How does a binder grip a surface that mixes exposed hydrocarbon with charged side chains and bare backbone? It has to cover the greasy parts while giving buried polar groups partners to replace water. That is the problem a nanobody faces on this hydrophobin from Puccinia coronata f. sp. avenae. All structures and binding effects here are predicted, and none has been measured.

Target: MQSSSFIALVALLLIQSQVAYSTFLCNDQSKIKSTVGYCMRKINTSDYIYKELRVWKKLGVEMIVMEANKAAPDLSGYTCPDTFLIVNRPVERRVCCQLPKSRATDGILMGYTETQIFQNCYARGT

Starting nanobody: QVQLQESGGGLVQPGGSLRLSCAASGRLPKYYRMSWFRQAPGKEREFVAVAGWGEANSFYADSVQGRFTVSRDDAKNTVYLQMNSLKPEDTAVYYCAIEEWTWEDSEYKYWGQGTQVTVSS

A model of the two together, with the target as the first chain:
Amino acid sequence: MQSSSFIALVALLLIQSQVAYSTFLCNDQSKIKSTVGYCMRKINTSDYIYKELRVWKKLGVEMIVMEANKAAPDLSGYTCPDTFLIVNRPVERRVCCQLPKSRATDGILMGYTETQIFQNCYARGT
Amino acid sequence: QVQLQESGGGLVQPGGSLRLSCAASGRLPKYYRMSWFRQAPGKEREFVAVAGWGEANSFYADSVQGRFTVSRDDAKNTVYLQMNSLKPEDTAVYYCAIEEWTWEDSEYKYWGQGTQVTVSS
């Protein structure tokens, strides 16, 4: 009981510390209704070494986006882990969105214009 | 900086209508949304409506859904709130606010001075 309670308390404190640093919610009732968490970064000239992303350039893609992970079972919300890489570069932004189907997809990655992001999302920081 | 001026408030009977306007001036951000909030005496300020990018993307608090309509005139940087079927519970100071998109956060950075709406018999 006591050792089990101590371990659980320490784990809870560690989880709460990680949540405060890396977890975000998509339930702001004063914003547009965008309830799904996403991780994203801007497309970069170095990305164009990949032919798939050169196609995305022709489609006007400016943002590379993926759905955020759900938080741990005892927590709600979304996370973009610090070790997440989008085409070998770090995630830059966390957003809450209701995004239309992308014309530019490759596995879990989706391409959007900056305007599409601003129209359908609100930001949740880095 | 950015300045917001609300107008159109006043005294109206229950069931009546009012149209609020909010004009934005100054150096506006490239990307922003305009919203309405209200605050009744002794209560916290509450969200009313946000004008989306295009009319289909507007969003309303449950308490005003179906009675209030938000719209915008991009050429004038002005947002409107058409308030129909007004109830005594709608009595409040109504504030216009700008939600500035930044990569840090989407925050309501600029606020107007407010316009009083009173719904009374």
């Amino acid at each position: 009981m006591q050792s089990s309670s101590f371990i659980a308390l320490v784990a809870l404190l560690l989880i709460q510390s990680q949540v405060a640093y890396s977890t975000f919610l998509c339930n702001d009732q004063s914003k547009i209704k965008s309830t799904v968490g996403y991780c994203m970064r801007k497309i970069n000239t170095s990305d164009y070494i990949y032919k798939e992303l050169r196609v995305w350039k022709k489609l006007g893609v400016e943002m590379i986006v993926m759905e955020a992970n759900k938080a741990a079972p005892d927590l709600s919300g979304y996370t973009c882990p610090d070790t997440f890489l989008i085409v070998n570069r770090p995630v830059e932004r966390r957003v809450c969105c209701q995004l239309p189907k992308s014309r530019a997809t490759d596995g879990i990655l989706m391409g959007y214009t900056e305007t599409q992001i601003f129209q359908n999302c609100y930001a949740r920081g880095t | 900086q950015v300045q917001l001026q609300e107008s159109g408030g006043g005294l109206v009977q229950p069931g009546g209508s009012l149209r609020l306007s909010c004009a934005a001036s100054g150096r506006l951000p490239k990307y922003y949304r305009m919203s309405w909030f209200r605050q009744a005496p002794g209560k916290e300020r509450e969200f009313v409506a946000v004008a989306g990018w295009g009319e289909a993307n507007s969003f309303y608090a449950d308490s005003v859904q179906g009675r209030f309509t938000v719209s915008r005139d991009d050429a004038k940087n002005t947002v409107y709130l058409q308030m129909n079927s007004l109830k005594p519970e709608d009595t409040a100071v109504y504030y216009c606010a700008i939600e500035e998109w930044t990569w840090e956060d989407s925050e309501y950075k600029y606020w107007g001075q407010g316009t009083q709406v009173t719904v009374s018999s």

Numbering runs sequentially along each chain, not by an antibody scheme. Mutations are always in the binder, and each variant is compared with the working design, the best so far.

## Positions 31 and 104

What happens with Y31G and E104D together? Predicted binding is reduced, and no reliable pose emerges. In the starting binder, Y31 in CDR1 rests against target F118, while E104 in CDR3 pairs backbone to backbone with target G125. Losing the ring is a plausible cause, but the two mutations are not separated.

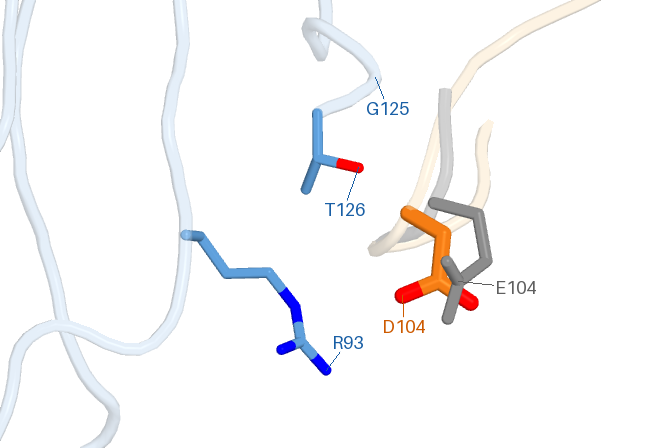
E104D near target R93, G125 and T126, with the old side chain gray, the new one orange and target residues blue. Throughout, dashed lines are the polar contacts of just the one model drawn; the text counts only contacts that most of the models share.

## Positions 50, 99 and 108

How do V50S, E99Q and Y108F fare? Computed binding goes down sharply, leaving the pose uncertain. Binder V50 in CDR2 originally touches target I32; in CDR3, E99 lies against target K31, and Y108 packs on target S30 and K31 and hydrogen-bonds to the S30 backbone. The variant removes hydrocarbon, a charge and a hydroxyl, any of which could matter.

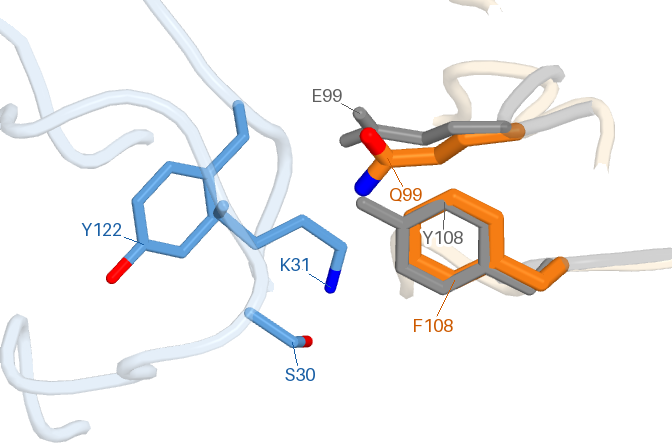
Y108F and E99Q by target S30, K31 and Y122, with the variant laid onto the earlier pose.

## Positions 59, 99 and 106

What about F59Y, E99F and S106R? This variant is predicted to bind worse and cannot be placed with confidence. Beforehand, binder F59 in CDR2 meets target K33, binder E99 meets target K31, and binder S106 in CDR3 hydrogen-bonds with target K31 and A123. Removing an acid and adding a base near these lysines may be a poor match.

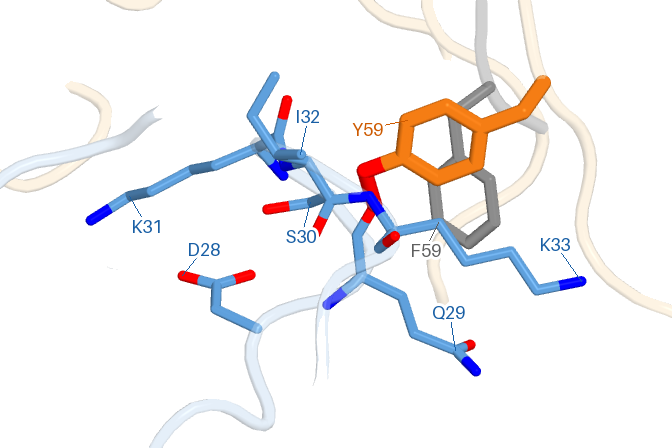
F59Y beside the target stretch from D28 to K33.

## Position 104

Does the charge reversal E104R matter? Predicted binding is essentially unchanged, so the start remains the working design. Both residues hydrogen-bond to target G125 through the backbone, which probably explains the tolerance.

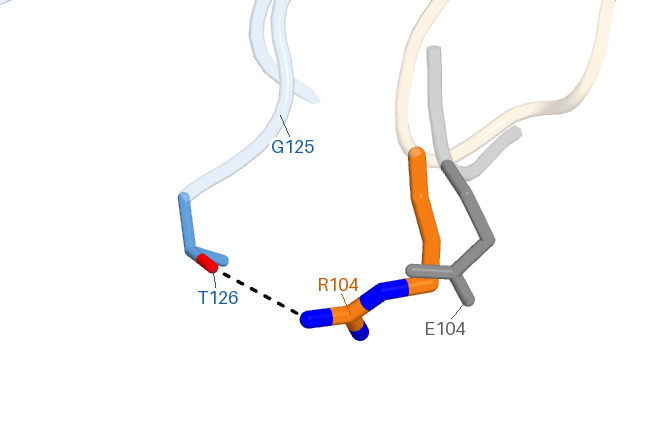
E104R near target G125 and T126.

## Position 33

What does R33L do? It is computed to be strongly unfavorable, with no dependable pose. Binder R33 in CDR1 packs on target I32 and hydrogen-bonds to the backbone of target F118 and C121. Leucine offers hydrocarbon but no side-chain donors, suggesting that those bonds anchor the interface.

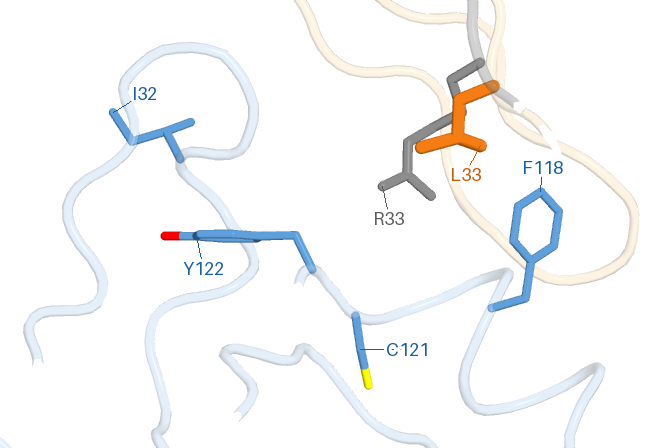
R33L among target I32, F118, C121 and Y122.

## Position 57

How does N57R, in CDR2, affect binding? Computed binding goes up, and this becomes the working design. The asparagine only grazes target I32 and Q119, and the arginine has no consistent partner. Elsewhere, binder A56 now meets target Q119, and binder W103 trades target K42 for M40. Direct contacts at 57 do not explain the gain.

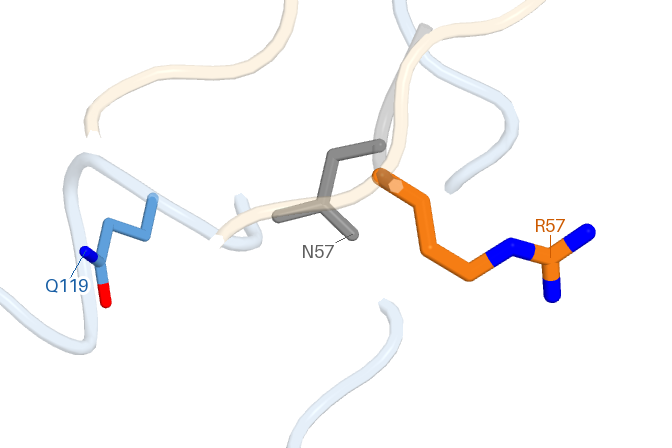
N57R near target Q119.

## Lysine at 31

What follows from Y31K? The variant is predicted to bind worse. Tyrosine lies against target E114 and F118, whereas lysine keeps only F118 and forms no salt bridge with the acid. Binder W103 also loses target M40. The thin chain probably covers this helix less well than a ring.

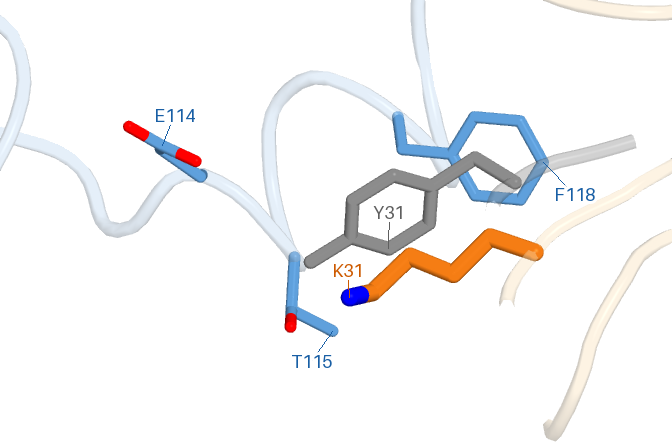
Y31K facing target E114, T115 and F118.

## Arginine at 31

And Y31R? Predicted binding stays about level, and the mutation is not kept. Arginine retains target F118 and replaces packing on target E114 with a salt bridge. Binder R57 also gains a hydrogen bond to target Q98, and binder S106 touches target Y122. Arginine's long reach and flat tip may let it stand in for tyrosine where lysine cannot.

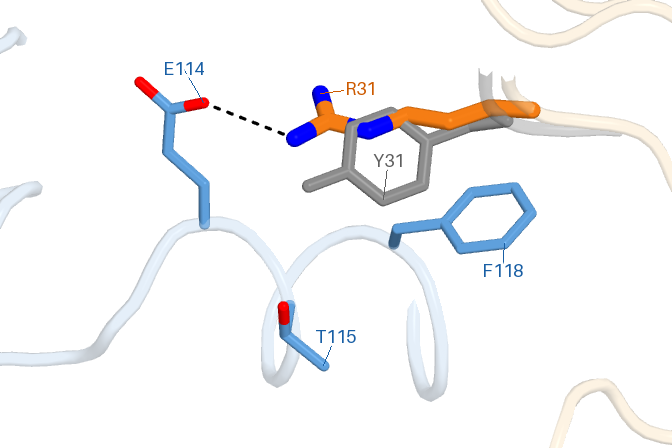
Y31R facing target E114, T115 and F118.

## Positions 53, 103 and 106

What comes of W53Y, W103F and S106D? Predicted binding is greatly reduced. In CDR2, binder Y53 keeps target F118 but loses tryptophan's contacts with target Q119. Binder F103 in CDR3 still packs on target M40, M63 and R93, while binder D106 loses serine's hydrogen bonds to target K31 and A123. Binder V50 and Y108 also lose packing, and new polar contacts from binder Y31 and E99 apparently cannot compensate. No single mutation can be blamed.

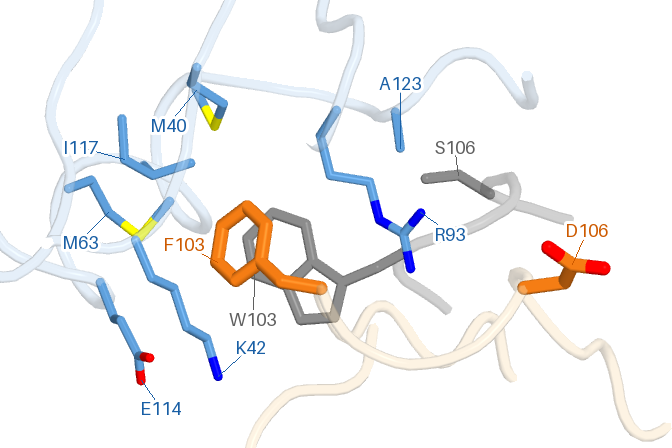
W103F and S106D with target M40, M63, R93 and A123.

## Positions 53 and 104

How does W53Y fare alongside E104R? Predicted binding is improved, and both are carried forward. Binder Y53 packs on target Q119, without tryptophan's backbone bond or its contact with target F118. Binder R104 keeps the backbone pairing with target G125. Binder W101 gains target M40, and binder D105 bonds to the G125 backbone. CDR3 may be seating better, though the credit belongs to the pair.

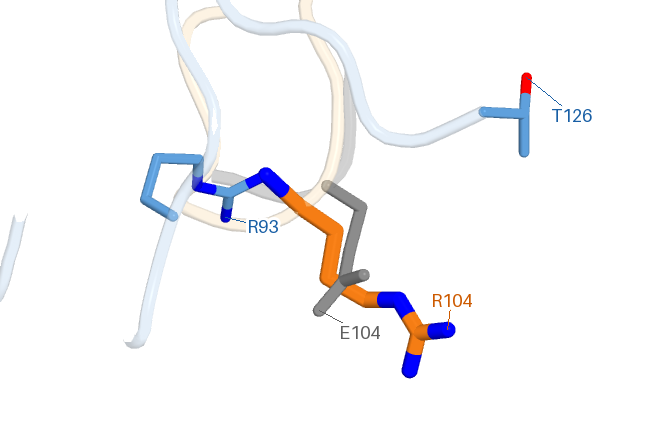
E104R near target R93 and T126.

## Positions 101 and 103

What is the effect of W101Y and W103Y in CDR3? The pair is computed to be unfavorable. Binder W101 spans target M40, I117, F118, C121, Y122 and A123, but tyrosine reaches only I117 and F118. Binder Y103 loses tryptophan's hold on target R93, and binder D105 swaps its bond to target G125 for a salt bridge with target R124. The smaller ring at 101 may leave the hydrophobic patch underfilled.

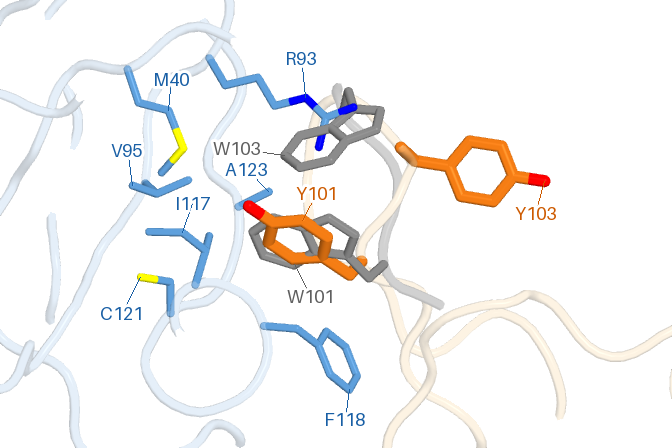
W101Y and W103Y by target M40, R93, I117 and F118.

## Position 106

What does S106R do alone? Computed binding goes down steeply, and the pose becomes unreliable. Serine sits against target A123 and hydrogen-bonds to its backbone. Since aspartate also loses that bond, the site probably suits a small, neutral donor.

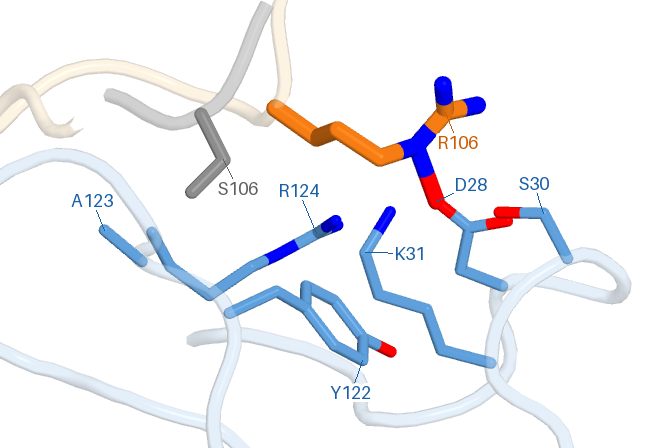
S106R among target K31, Y122, A123 and R124.

## Positions 100, 103 and 105

How do E100D, W103G and D105E in CDR3 work out? The variant is predicted to bind better and becomes the working design. Neither acid at 100 has a lasting target contact. Binder G103 gives up packing on target R93 but keeps the backbone bond, and binder W101 adds its own backbone bond to R93. Binder E105 still bonds to target G125 and now packs and forms a salt bridge with target R124. Glutamate's reach and glycine's flexibility may both help; neither is tested alone.

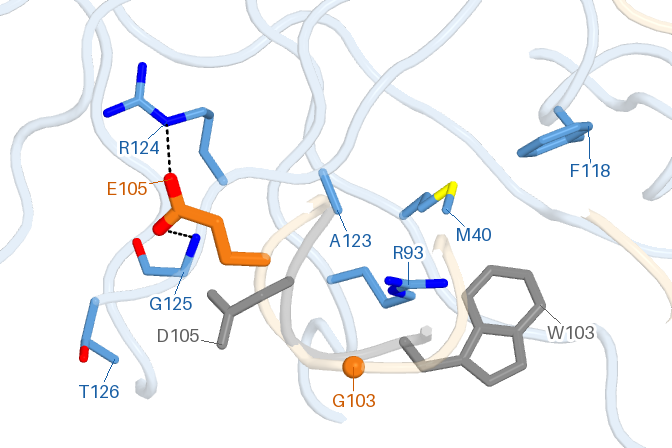
D105E and W103G with target R93, R124 and G125.

## Positions 31, 33 and 104

What about Y31F, R33V and R104L? Predicted binding is much reduced, with no trustworthy pose. Phenylalanine lacks the hydroxyl available for binder Y31's hydrogen bond to target T115, and valine cannot supply binder R33's bonds to target F118 and C121. Leucine could in principle keep the backbone pairing with target G125. Given R33L, position 33 is the leading suspect.

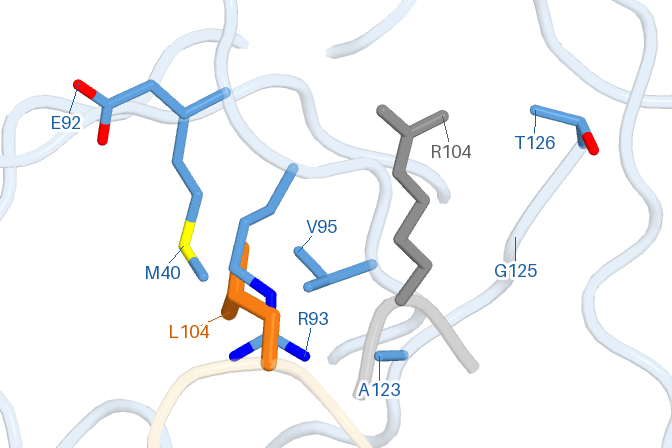
R104L near target R93, G125 and T126, with the variant laid onto the earlier pose.

## Positions 31, 32 and 59

How do Y31K, Y32F and F59G combine? They are computed to be highly unfavorable. Binder K31 keeps target F118 but loses E114 and T115, and either ring at binder position 32 only brushes F118. Binder G59 gives up packing on target I32 and K33. Binder Y53 and S106 lose packing too, so the damage appears widespread.

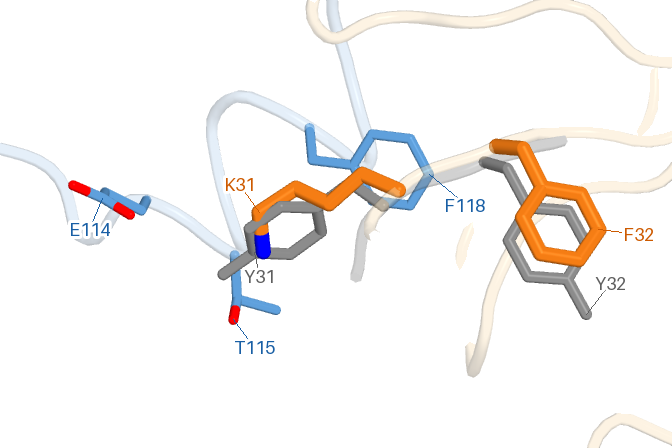
Y31K and Y32F by target E114, T115 and F118.

## Lysine at 31 again

What does Y31K do alone in this working design? Computed binding goes down, though less than with the triple mutation. Lysine keeps only target F118, losing tyrosine's packing on target E114 and T115 and its hydrogen bond to T115. Binder W101 also loses target V95. The milder drop suggests that Y32F, F59G or both add a cost.

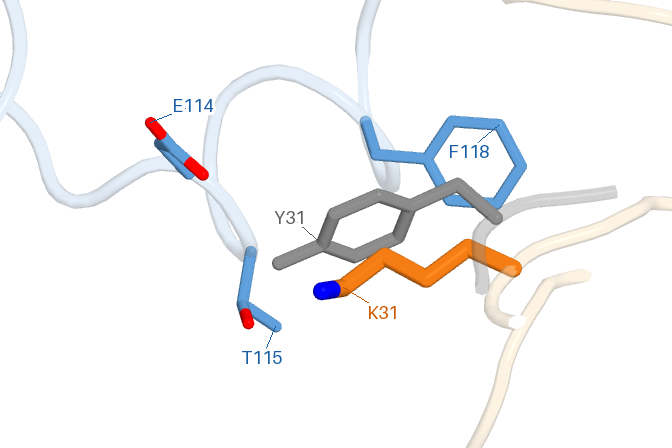
Y31K opposite target E114, T115 and F118.

The best design carries W53Y, N57R, E100D, W103G, E104R and D105E. It is predicted to bind far better than the start, with a confidently modelled interface.

Final nanobody: QVQLQESGGGLVQPGGSLRLSCAASGRLPKYYRMSWFRQAPGKEREFVAVAGYGEARSFYADSVQGRFTVSRDDAKNTVYLQMNSLKPEDTAVYYCAIEDWTGRESEYKYWGQGTQVTVSS

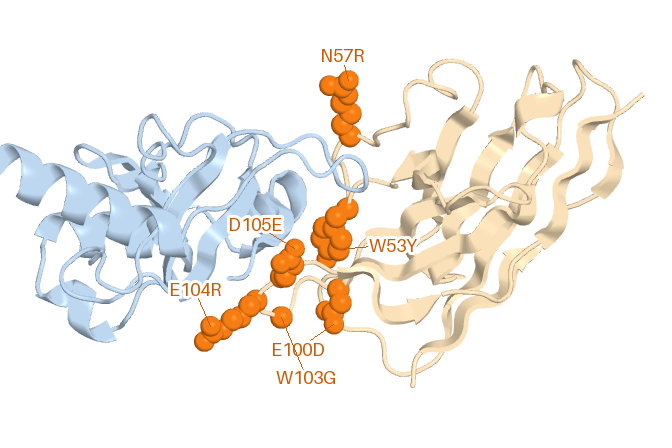
The final complex, with the target pale blue, the binder pale orange and side chains that differ from the start as orange spheres.

The predictions favor a broad aromatic on the hydrophobic patch around target I117 and F118, supported by well-placed hydrogen bonds. Binder W101 provides that cover, while binder R33 and the small S106 satisfy the target backbone. Binder position 31 suits tyrosine or arginine, both of which engage target E114 and F118. Binder F37, F47, V50, F59, E99 and Y108 cover the target loop from Q29 to K33, though none is tested alone.

Binder positions 103 and 104 hold target R93 and G125 through backbone bonds and allow some side-chain freedom, while glutamate at 105 complements target R124. Binder R57 is favored for reasons the contacts leave unclear. The predictions argue against an aliphatic residue at binder position 33, lysine at 31, arginine at 106 and, less certainly, aspartate at 106 or a smaller ring at 101.